The target was a TfoX C-terminal domain-containing protein from Companilactobacillus.

Target sequence: MKDVGDEFDIEKLTDLPNIGKVLNEQLSKINVTDVATLKELGSQKAYLKLKSLKAPDRFYCIQMLYSLEGAIQGVPYTKLSSEKKTELLDFFRKNK

Starting minibinder sequence: QNDEELAEEMTLEQLRRILRELRGYLRAMRRDVKRGEATEEELEAMEESFNMVWRAFMRKKRAQ

The two are predicted to dock like this:
Amino acid sequence: MKDVGDEFDIEKLTDLPNIGKVLNEQLSKINVTDVATLKELGSQKAYLKLKSLKAPDRFYCIQMLYSLEGAIQGVPYTKLSSEKKTELLDFFRKNK
Amino acid sequence: QNDEELAEEMTLEQLRRILRELRGYLRAMRRDVKRGEATEEELEAMEESFNMVWRAFMRKKRAQ
């Protein structure tokens, strides 16, 4: 954000674990462009909004949910708890 | 619009690219299951996603 030398508490999404260039570009299409916005939205709602884009070159699998939640928690997705992974898997299957 | 319907609307090239990506995720998750860092249920969910896209790809390829 070149024109905001005085940004307040805004961190770039690509500073988070699990969020690379492709996921960042997709999140920007749903107007999620900073960490605070992603955290407020949550992984499950972000996943649904991404799916609603119906991007012709994207297919969203359980890995996407794990990546989003890990980013929100500030950890690699491999560090997510069993309880959280179970919650996300149940959500994924109910929203296929 | 469910995932299967979405996959049916994709081109062969899009489906090929998605399959390559999903194959990578499958390999990683199989490794995680061996390490006890993922469950068979999680792997099954990833395999279901791959198979869904694979079926759409094969149906579209056969229609050419």
């Amino acid at each position: 954000m070149k024109d905001v030398g005085d940004e307040f508490d805004i961190e770039k999404l690509t500073d988070l674990p699990n969020i690379g260039k492709v996921l960042n570009e997709q999140l920007s299409k749903i107007n999620v462009t900073d960490v605070a916005t992603l955290k407020e939205l949550g992984s499950q709602k972000a996943y649904l909004k991404l799916k609603s884009l119906k991007a012709p070159d994207r297919f969203y699998c359980i890995q996407m949910l794990y990546s989003l939640e890990g980013a929100i928690q500030g950890v690699p997705y491999t560090k997510l708890s069993s309880e959280k992974k179970t919650e996300l898997l149940d959500f994924f299957r109910k929203n296929k | 619009q469910n995932d299967e319907e979405l996959a049916e609307e994709m081109t062969l090239e899009q489906l090929r690219r998605i399959l390559r990506e999903l194959r990578g995720y499958l390999r990683a998750m199989r490794r995680d299951v061996k390490r006890g860092e993922a469950t068979e249920e999680e792997l099954e969910a990833m395999e279901e996603s791959f198979n869904m896209v694979w079926r759409a790809f094969m149906r579209k390829k056969r229609a050419q």

Every structure and every effect on binding described here was predicted by computer, not measured.

For the first mutant, E42Y, the predicted association with the target was strongly disfavored relative to the parent, meaning the best design so far (here, the starting sequence). In the binder's third helix, Glu42 had hydrogen-bonded to the target's Tyr66 and rested against both Tyr66 and Lys85. With tyrosine there, no reliable bound arrangement emerged. A bulky, neutral ring was probably a poor replacement for an acid next to a lysine.

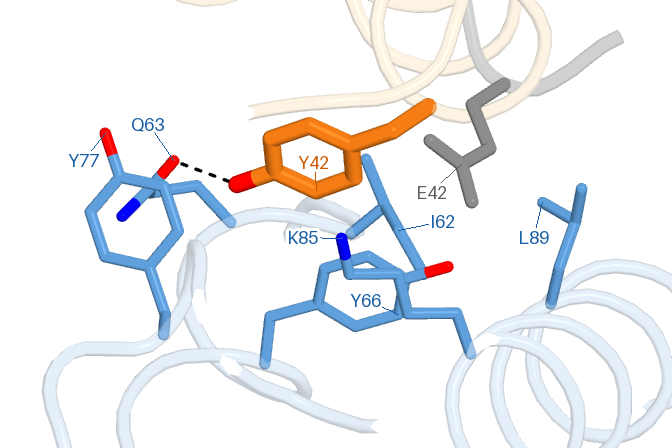
E42Y is shown with the old side chain in gray, the new one in orange and target residues, including Tyr66, Lys85 and Leu89, in blue. Dashes in these pictures mark polar contacts in a single prediction; the discussion ignores those that don't recur across predictions.

Modeling suggested that, upon A45T, the binder retained its affinity for the target. Ala45, also in helix 3, had only grazed the target's Leu89, Phe92 and Arg93. Threonine reached further, fitting against Ile62, Leu89 and Phe92 and hydrogen-bonding to Arg93. There seemed to be room for a slightly larger side chain, but the added contacts brought no clear benefit, and the parent kept its alanine.

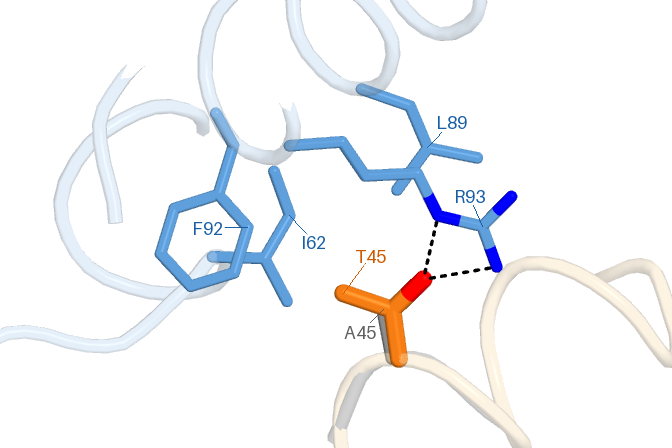
A45T is shown with the target's Ile62, Leu89, Phe92 and Arg93.

My read on the prediction for A45F: probably a large loss in affinity. Where alanine had sat lightly beside the target's Leu89, Phe92 and Arg93, phenylalanine left the binder without a convincing placement. An aromatic ring might look like a natural partner for the hydrophobic residues there. Taken with the threonine result, though, this suggested a space that could accept a small addition but not a whole ring.

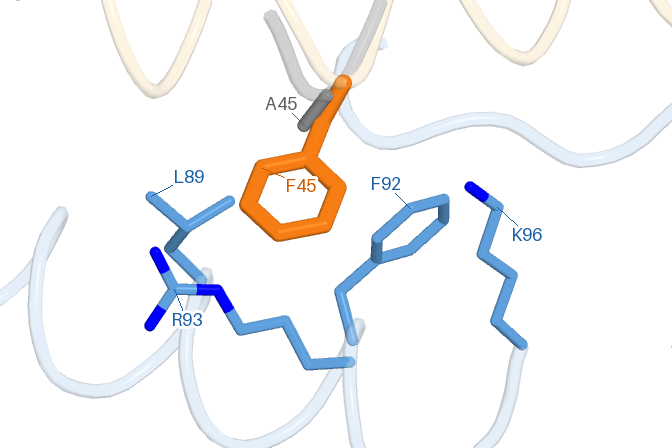
A45F is shown with the target's Leu89, Phe92, Arg93 and Lys96.

According to the prediction, the E48K mutant bound the target far worse than the parent. Glu48, in binder helix 3, had formed salt bridges with the target's Arg93 and Lys96. After the charge reversal, the complex could no longer be modeled with confidence. The likely trouble was that lysine brought a positive charge up to an already positive patch, turning attraction into repulsion.

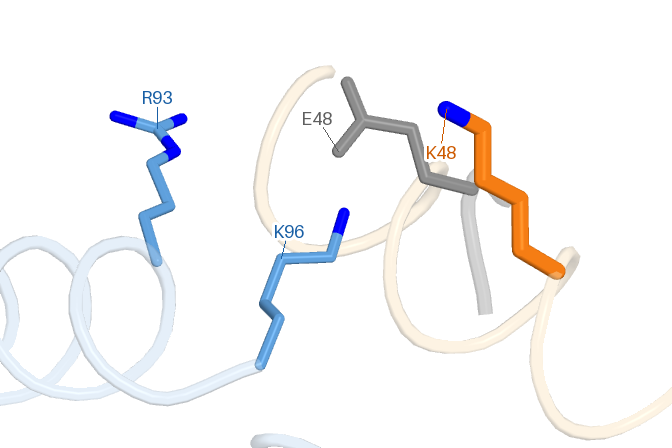
E48K is shown with the target's Arg93 and Lys96.

Next came I18M. Predicted verdict: a loss. Ile18, in binder helix 2, had leaned on the target's Phe59, whereas methionine met Tyr60 and the binder shifted. The binder's Asp3 also moved from Phe59 to Tyr60 and gained a salt bridge to the target's Arg58. Binder residues Gln1 and Leu6 left the target's Lys54, with Leu6 settling on Arg58. Compact, branched isoleucine may have held the original alignment better than flexible methionine could.

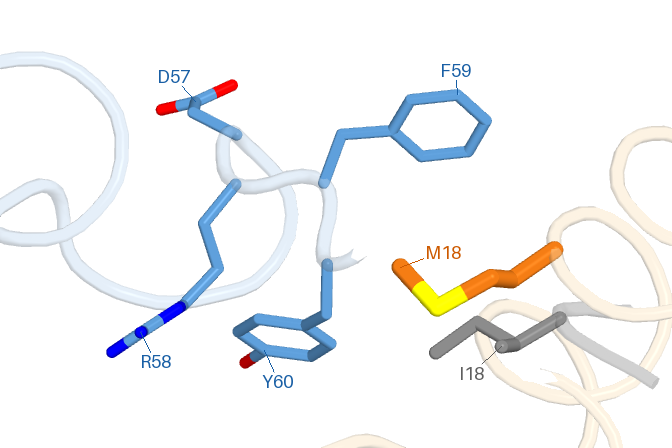
I18M is shown with the target's Asp57, Arg58, Phe59 and Tyr60.

For the binder carrying E48D, the computed association was on par with the parent's, so Glu48 stayed. The shorter aspartate gave up the salt bridges to the target's Arg93 and Lys96 and only brushed the latter. This put the lysine mutant in perspective: the bridges themselves appeared dispensable, so the damage there had probably come from reversing the charge.

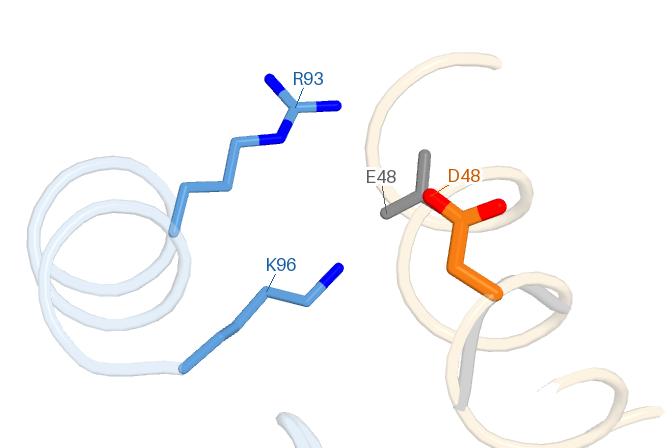
E48D is shown with the target's Arg93 and Lys96.

Modeling suggested that, upon Q14M, the binder lost much of its affinity. Gln14, in helix 2, had lain against the target's Pro56, and the methionine mutant had no dependable docking position. Methionine is similar in size but lacks the polar amide, which may have mattered here. The contact with proline did not by itself explain so large a drop.

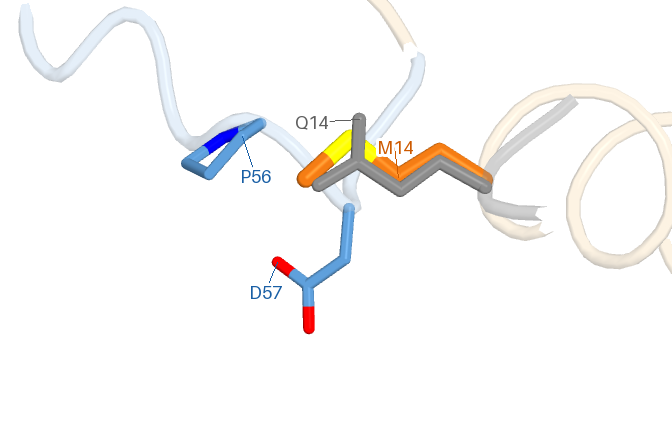
Q14M is shown with the target's Pro56 and Asp57, with the mutant laid onto the parent's pose.

My read on the modeled L22Y mutant: probably a steep loss in affinity. Leu22, in binder helix 2, had made a nonpolar contact with the target's Cys61. With tyrosine in its place, the prediction failed to settle on a bound structure. The longer, rigid side chain and its polar hydroxyl may have been hard to fit into a spot that suited leucine.

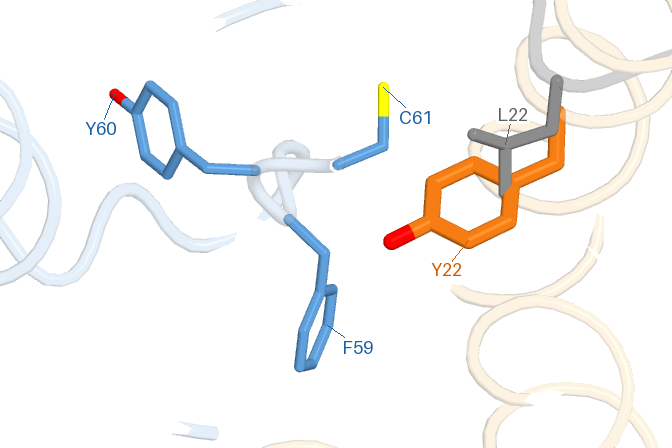
L22Y is shown with the target's Phe59, Tyr60 and Cys61.

According to the prediction, the E44K mutant bound worse than the parent. Glu44, in binder helix 3, had been just within reach of the target's Arg93, and lysine made no consistent contact at all. Little direct contact was lost, but charges act over a distance. As with E48K, a positive side chain near Arg93 was plausibly unwelcome.

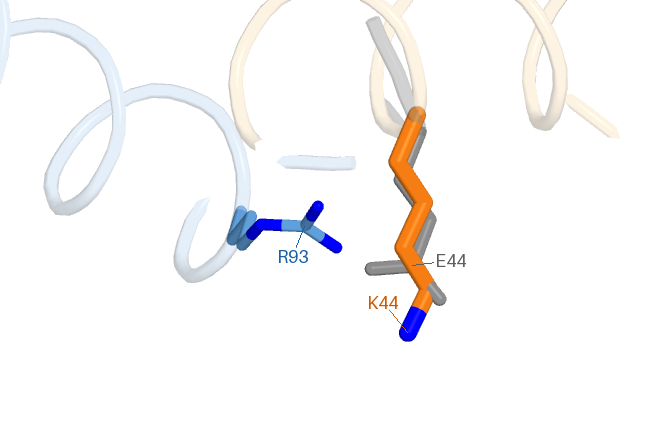
E44K is shown with the target's Arg93.

S49T was scored next. Predicted verdict: neutral. Ser49, in binder helix 3, had skimmed the target's Phe59, Cys61 and Phe92, and threonine, with its extra methyl group, sat more firmly against Phe59 and Cys61. Elsewhere, the binder's Asp32 gained a hydrogen bond to the target's Tyr77, while its Gln1 left the target's Lys54. These changes gave no net advantage, and serine stayed.

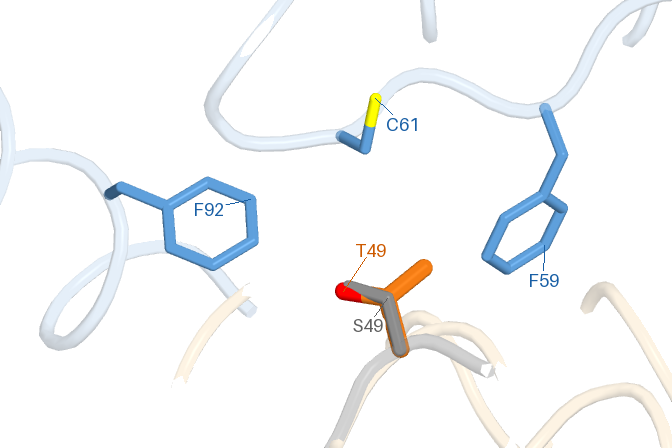
S49T is shown with the target's Phe59, Cys61 and Phe92.

With Q1D, the predicted association was level with the parent's. Gln1, in the loop at the binder's N-terminus, had touched the target's Lys54, and aspartate lay against the target's Lys96 instead. Chain ends are often mobile, which may be why exchanging one lysine neighbor for another mattered little. The starting design remained the parent.

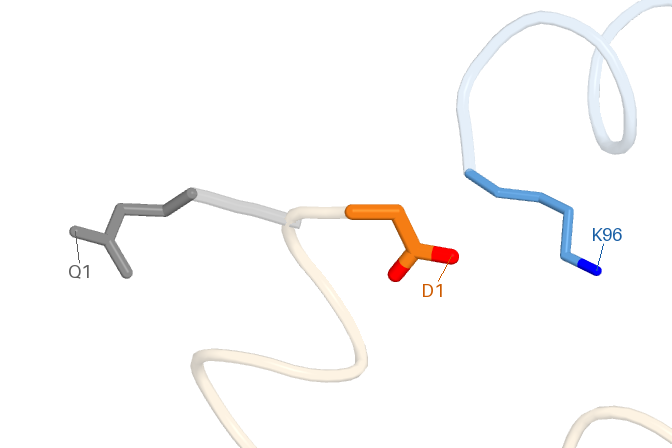
Q1D is shown with the target's Lys96, with the parent laid onto the mutant's pose.

Modeling suggested that, upon E41D, the binder gained affinity, and this mutant became the parent. Glu41, in helix 3, had rested on the target's Leu89 and formed a salt bridge with Arg93. Aspartate kept both interactions and added a backbone hydrogen bond with Arg93. Meanwhile, the binder's Gln1, Asp3 and Glu48 lost their respective links to the target's Lys54, Lys96 and Arg93. The shorter acid may have allowed a snugger fit at Arg93 that outweighed those losses.

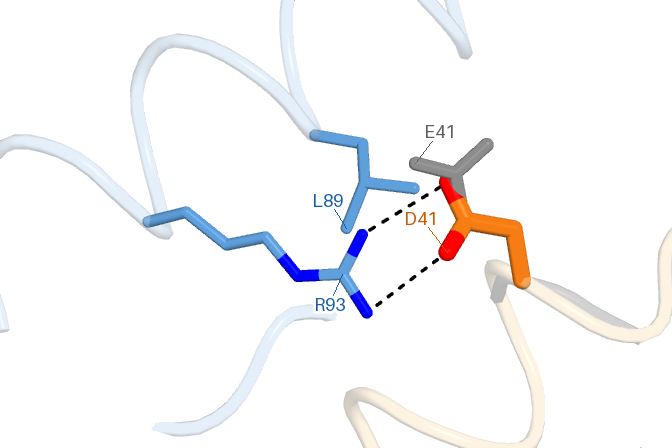
E41D is shown with the target's Leu89 and Arg93.

My read on the prediction for M46Q: probably a gain in affinity. Met46, in binder helix 3, had contacted the target's Cys61 and Gln63. Glutamine lay against Cys61 and Ile62, and the binder's Asp3 regained its contact with the target's Lys96. An amide of similar length may have suited this partly polar surface better, although the contacts offered no firm explanation. M46Q was carried forward alongside E41D.

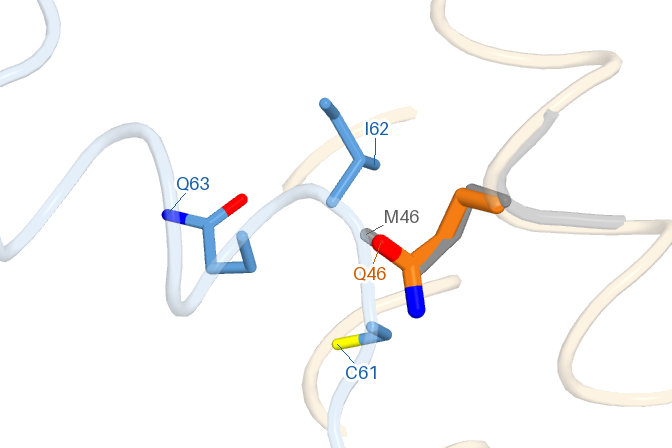
M46Q is shown with the target's Cys61, Ile62 and Gln63.

According to the prediction, the E9R mutant bound about as well as its parent. At this position in binder helix 1, neither glutamate nor arginine had a lasting contact with the target. Unlike the charge reversals in helix 3, this one lay away from the interface, which probably explained why it was tolerated. The substitution was not kept.

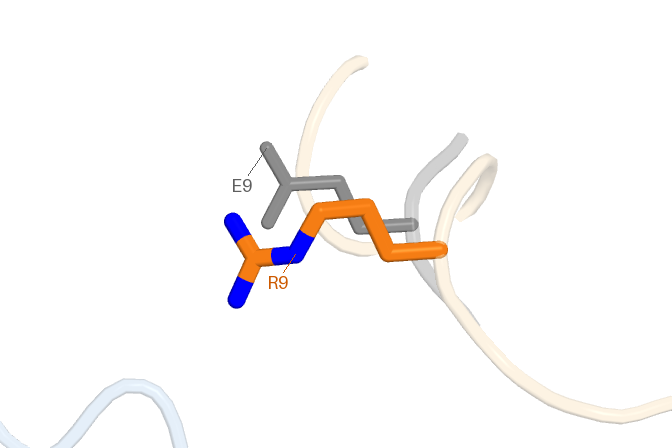
E9R is shown with no target residue close enough to be drawn.

Then came D32F. Predicted verdict: neutral. Asp32, in binder helix 2, had made only glancing contact with the target's Tyr77 and Thr78, and phenylalanine nestled against both. The binder's Tyr25 and Gln46 also gained hydrogen bonds with the target's Gln63, the former involving backbone. The site apparently had room for a ring, but more contact did not translate into better predicted binding, and aspartate stayed.

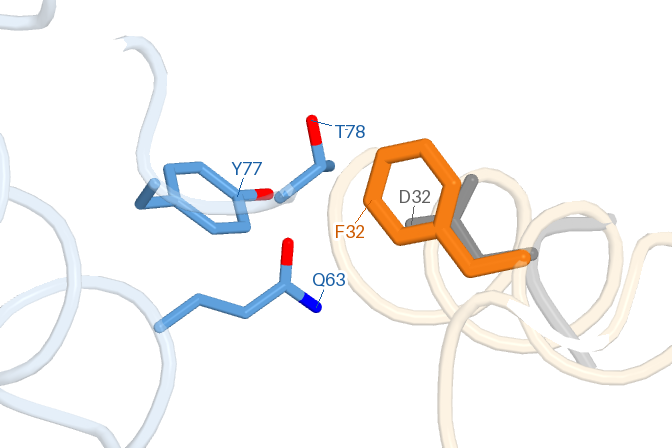
D32F is shown with the target's Gln63, Tyr77 and Thr78.

For the binder carrying M52K, the modeled association was disfavored relative to the parent. Met52, in helix 3, had pressed against the target's Phe59, while lysine found no stable partner on the target. Methionine's nonpolar, sulfur-containing chain pairs well with aromatic rings. Lysine's charged tip prefers water, so the substitution probably left Phe59 less well covered.

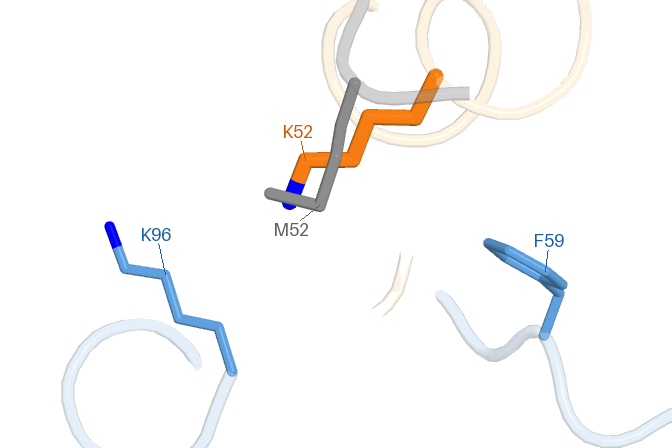
M52K is shown with the target's Phe59 and Lys96.

Modeling suggested that, upon V53Y, the binder lost affinity. Like Val53 in helix 3, tyrosine touched the target's Phe59, and it added a hydrogen bond to the backbone of the target's Tyr60. The surroundings changed too: the binder's Glu21, Leu22 and Tyr25 came into contact with Phe59, while Asp3 lost it. The large ring may have forced a less favorable arrangement around Phe59, despite the new interactions.

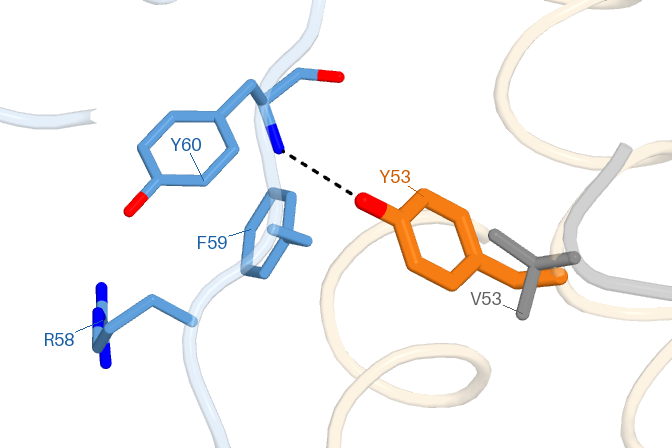
V53Y is shown with the target's Arg58, Phe59 and Tyr60.

My read on the computed result for E42N: probably a severe loss in affinity. In this parent, the binder's Glu42 formed a salt bridge with the target's Lys85 as well as engaging Tyr66. Asparagine preserved the hydrogen bond and packing with Tyr66 but lost the bridge, and neighboring Asp41 lost its salt bridge and backbone hydrogen bond with the target's Arg93. New contacts from the binder's Asp32 and Ala45 to the target's Tyr77 and Ile62, respectively, did not compensate. Together with E42Y, this suggested that glutamate's charge, and perhaps its reach, anchored this part of helix 3.

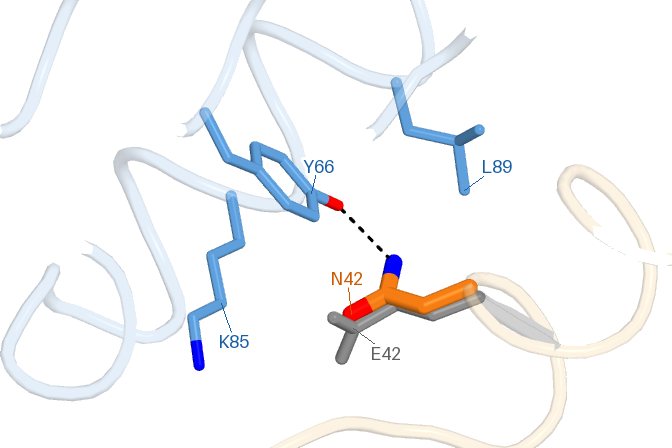
E42N is shown with the target's Tyr66, Lys85 and Leu89.

According to the prediction, the M10K mutant bound better than the parent, and the substitution was kept. Met10, in the loop between binder helices 1 and 2, had hardly engaged the target's Ala55, Pro56 and Arg58. Lysine hydrogen-bonded to the backbone of each, plausibly because its amino group suited the exposed carbonyl oxygens of that target loop. The binder also gained packing from Ala7 to the target's Phe59 and from Ile18 to Arg58, plus a hydrogen bond from Asp32 to the target's Tyr77.

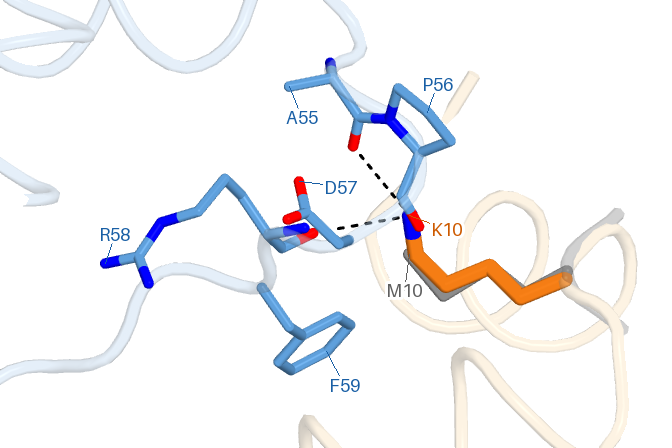
M10K is shown with the target's Ala55, Pro56, Asp57, Arg58 and Phe59.

The best design overall was M10K/E41D/M46Q. It was predicted to bind far better than the starting design, and its interface was modeled with confidence.

Final sequence: QNDEELAEEKTLEQLRRILRELRGYLRAMRRDVKRGEATEDELEAQEESFNMVWRAFMRKKRAQ

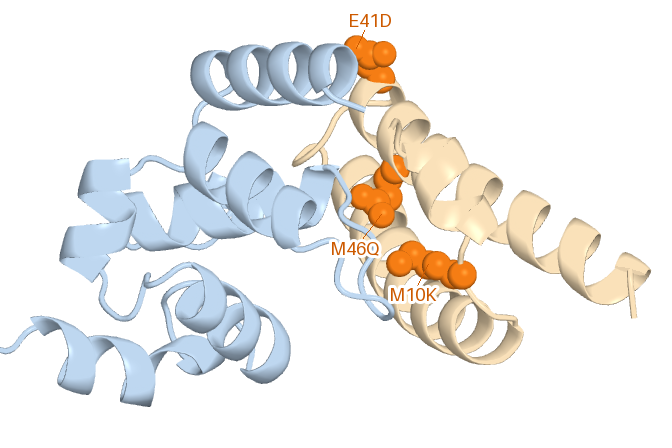
The whole final complex is shown with the target in pale blue, the binder in pale orange and the side chains that differ from the start as orange spheres.

So what did this target want from a binder? The predictions favored acidic side chains on helix 3, facing the target's Lys85, Arg93 and Lys96. Binder position 42 did best as glutamate, reaching the target's Tyr66 and Lys85, and position 41 as the shorter aspartate, paired with Arg93. Either acid served at position 48. The things to avoid here were lysine at 44 or 48 and, judging by tyrosine and asparagine, a neutral residue at 42.

Around the target's Phe59 and Cys61, the predictions favored nonpolar side chains of moderate size: the binder's Ile18, Leu22, Met52 and Val53. Aromatic rings at binder positions 22 and 53 fared poorly, as did methionine at 18 and lysine at 52. Position 45 appeared to need something small, such as alanine or threonine.

Well-placed polar groups were favored too. The binder's Lys10 bonded to the backbone of the target loop around Pro56, where its Gln14 also did far better than methionine, and in the final complex its Gln46 hydrogen-bonded to the backbone of the target's Gln63. Simply adding contact at binder positions 32, 45 or 49 made no real difference. The predicted gains came from side chains of similar or smaller size that offered the target a better-placed charge or hydrogen bond.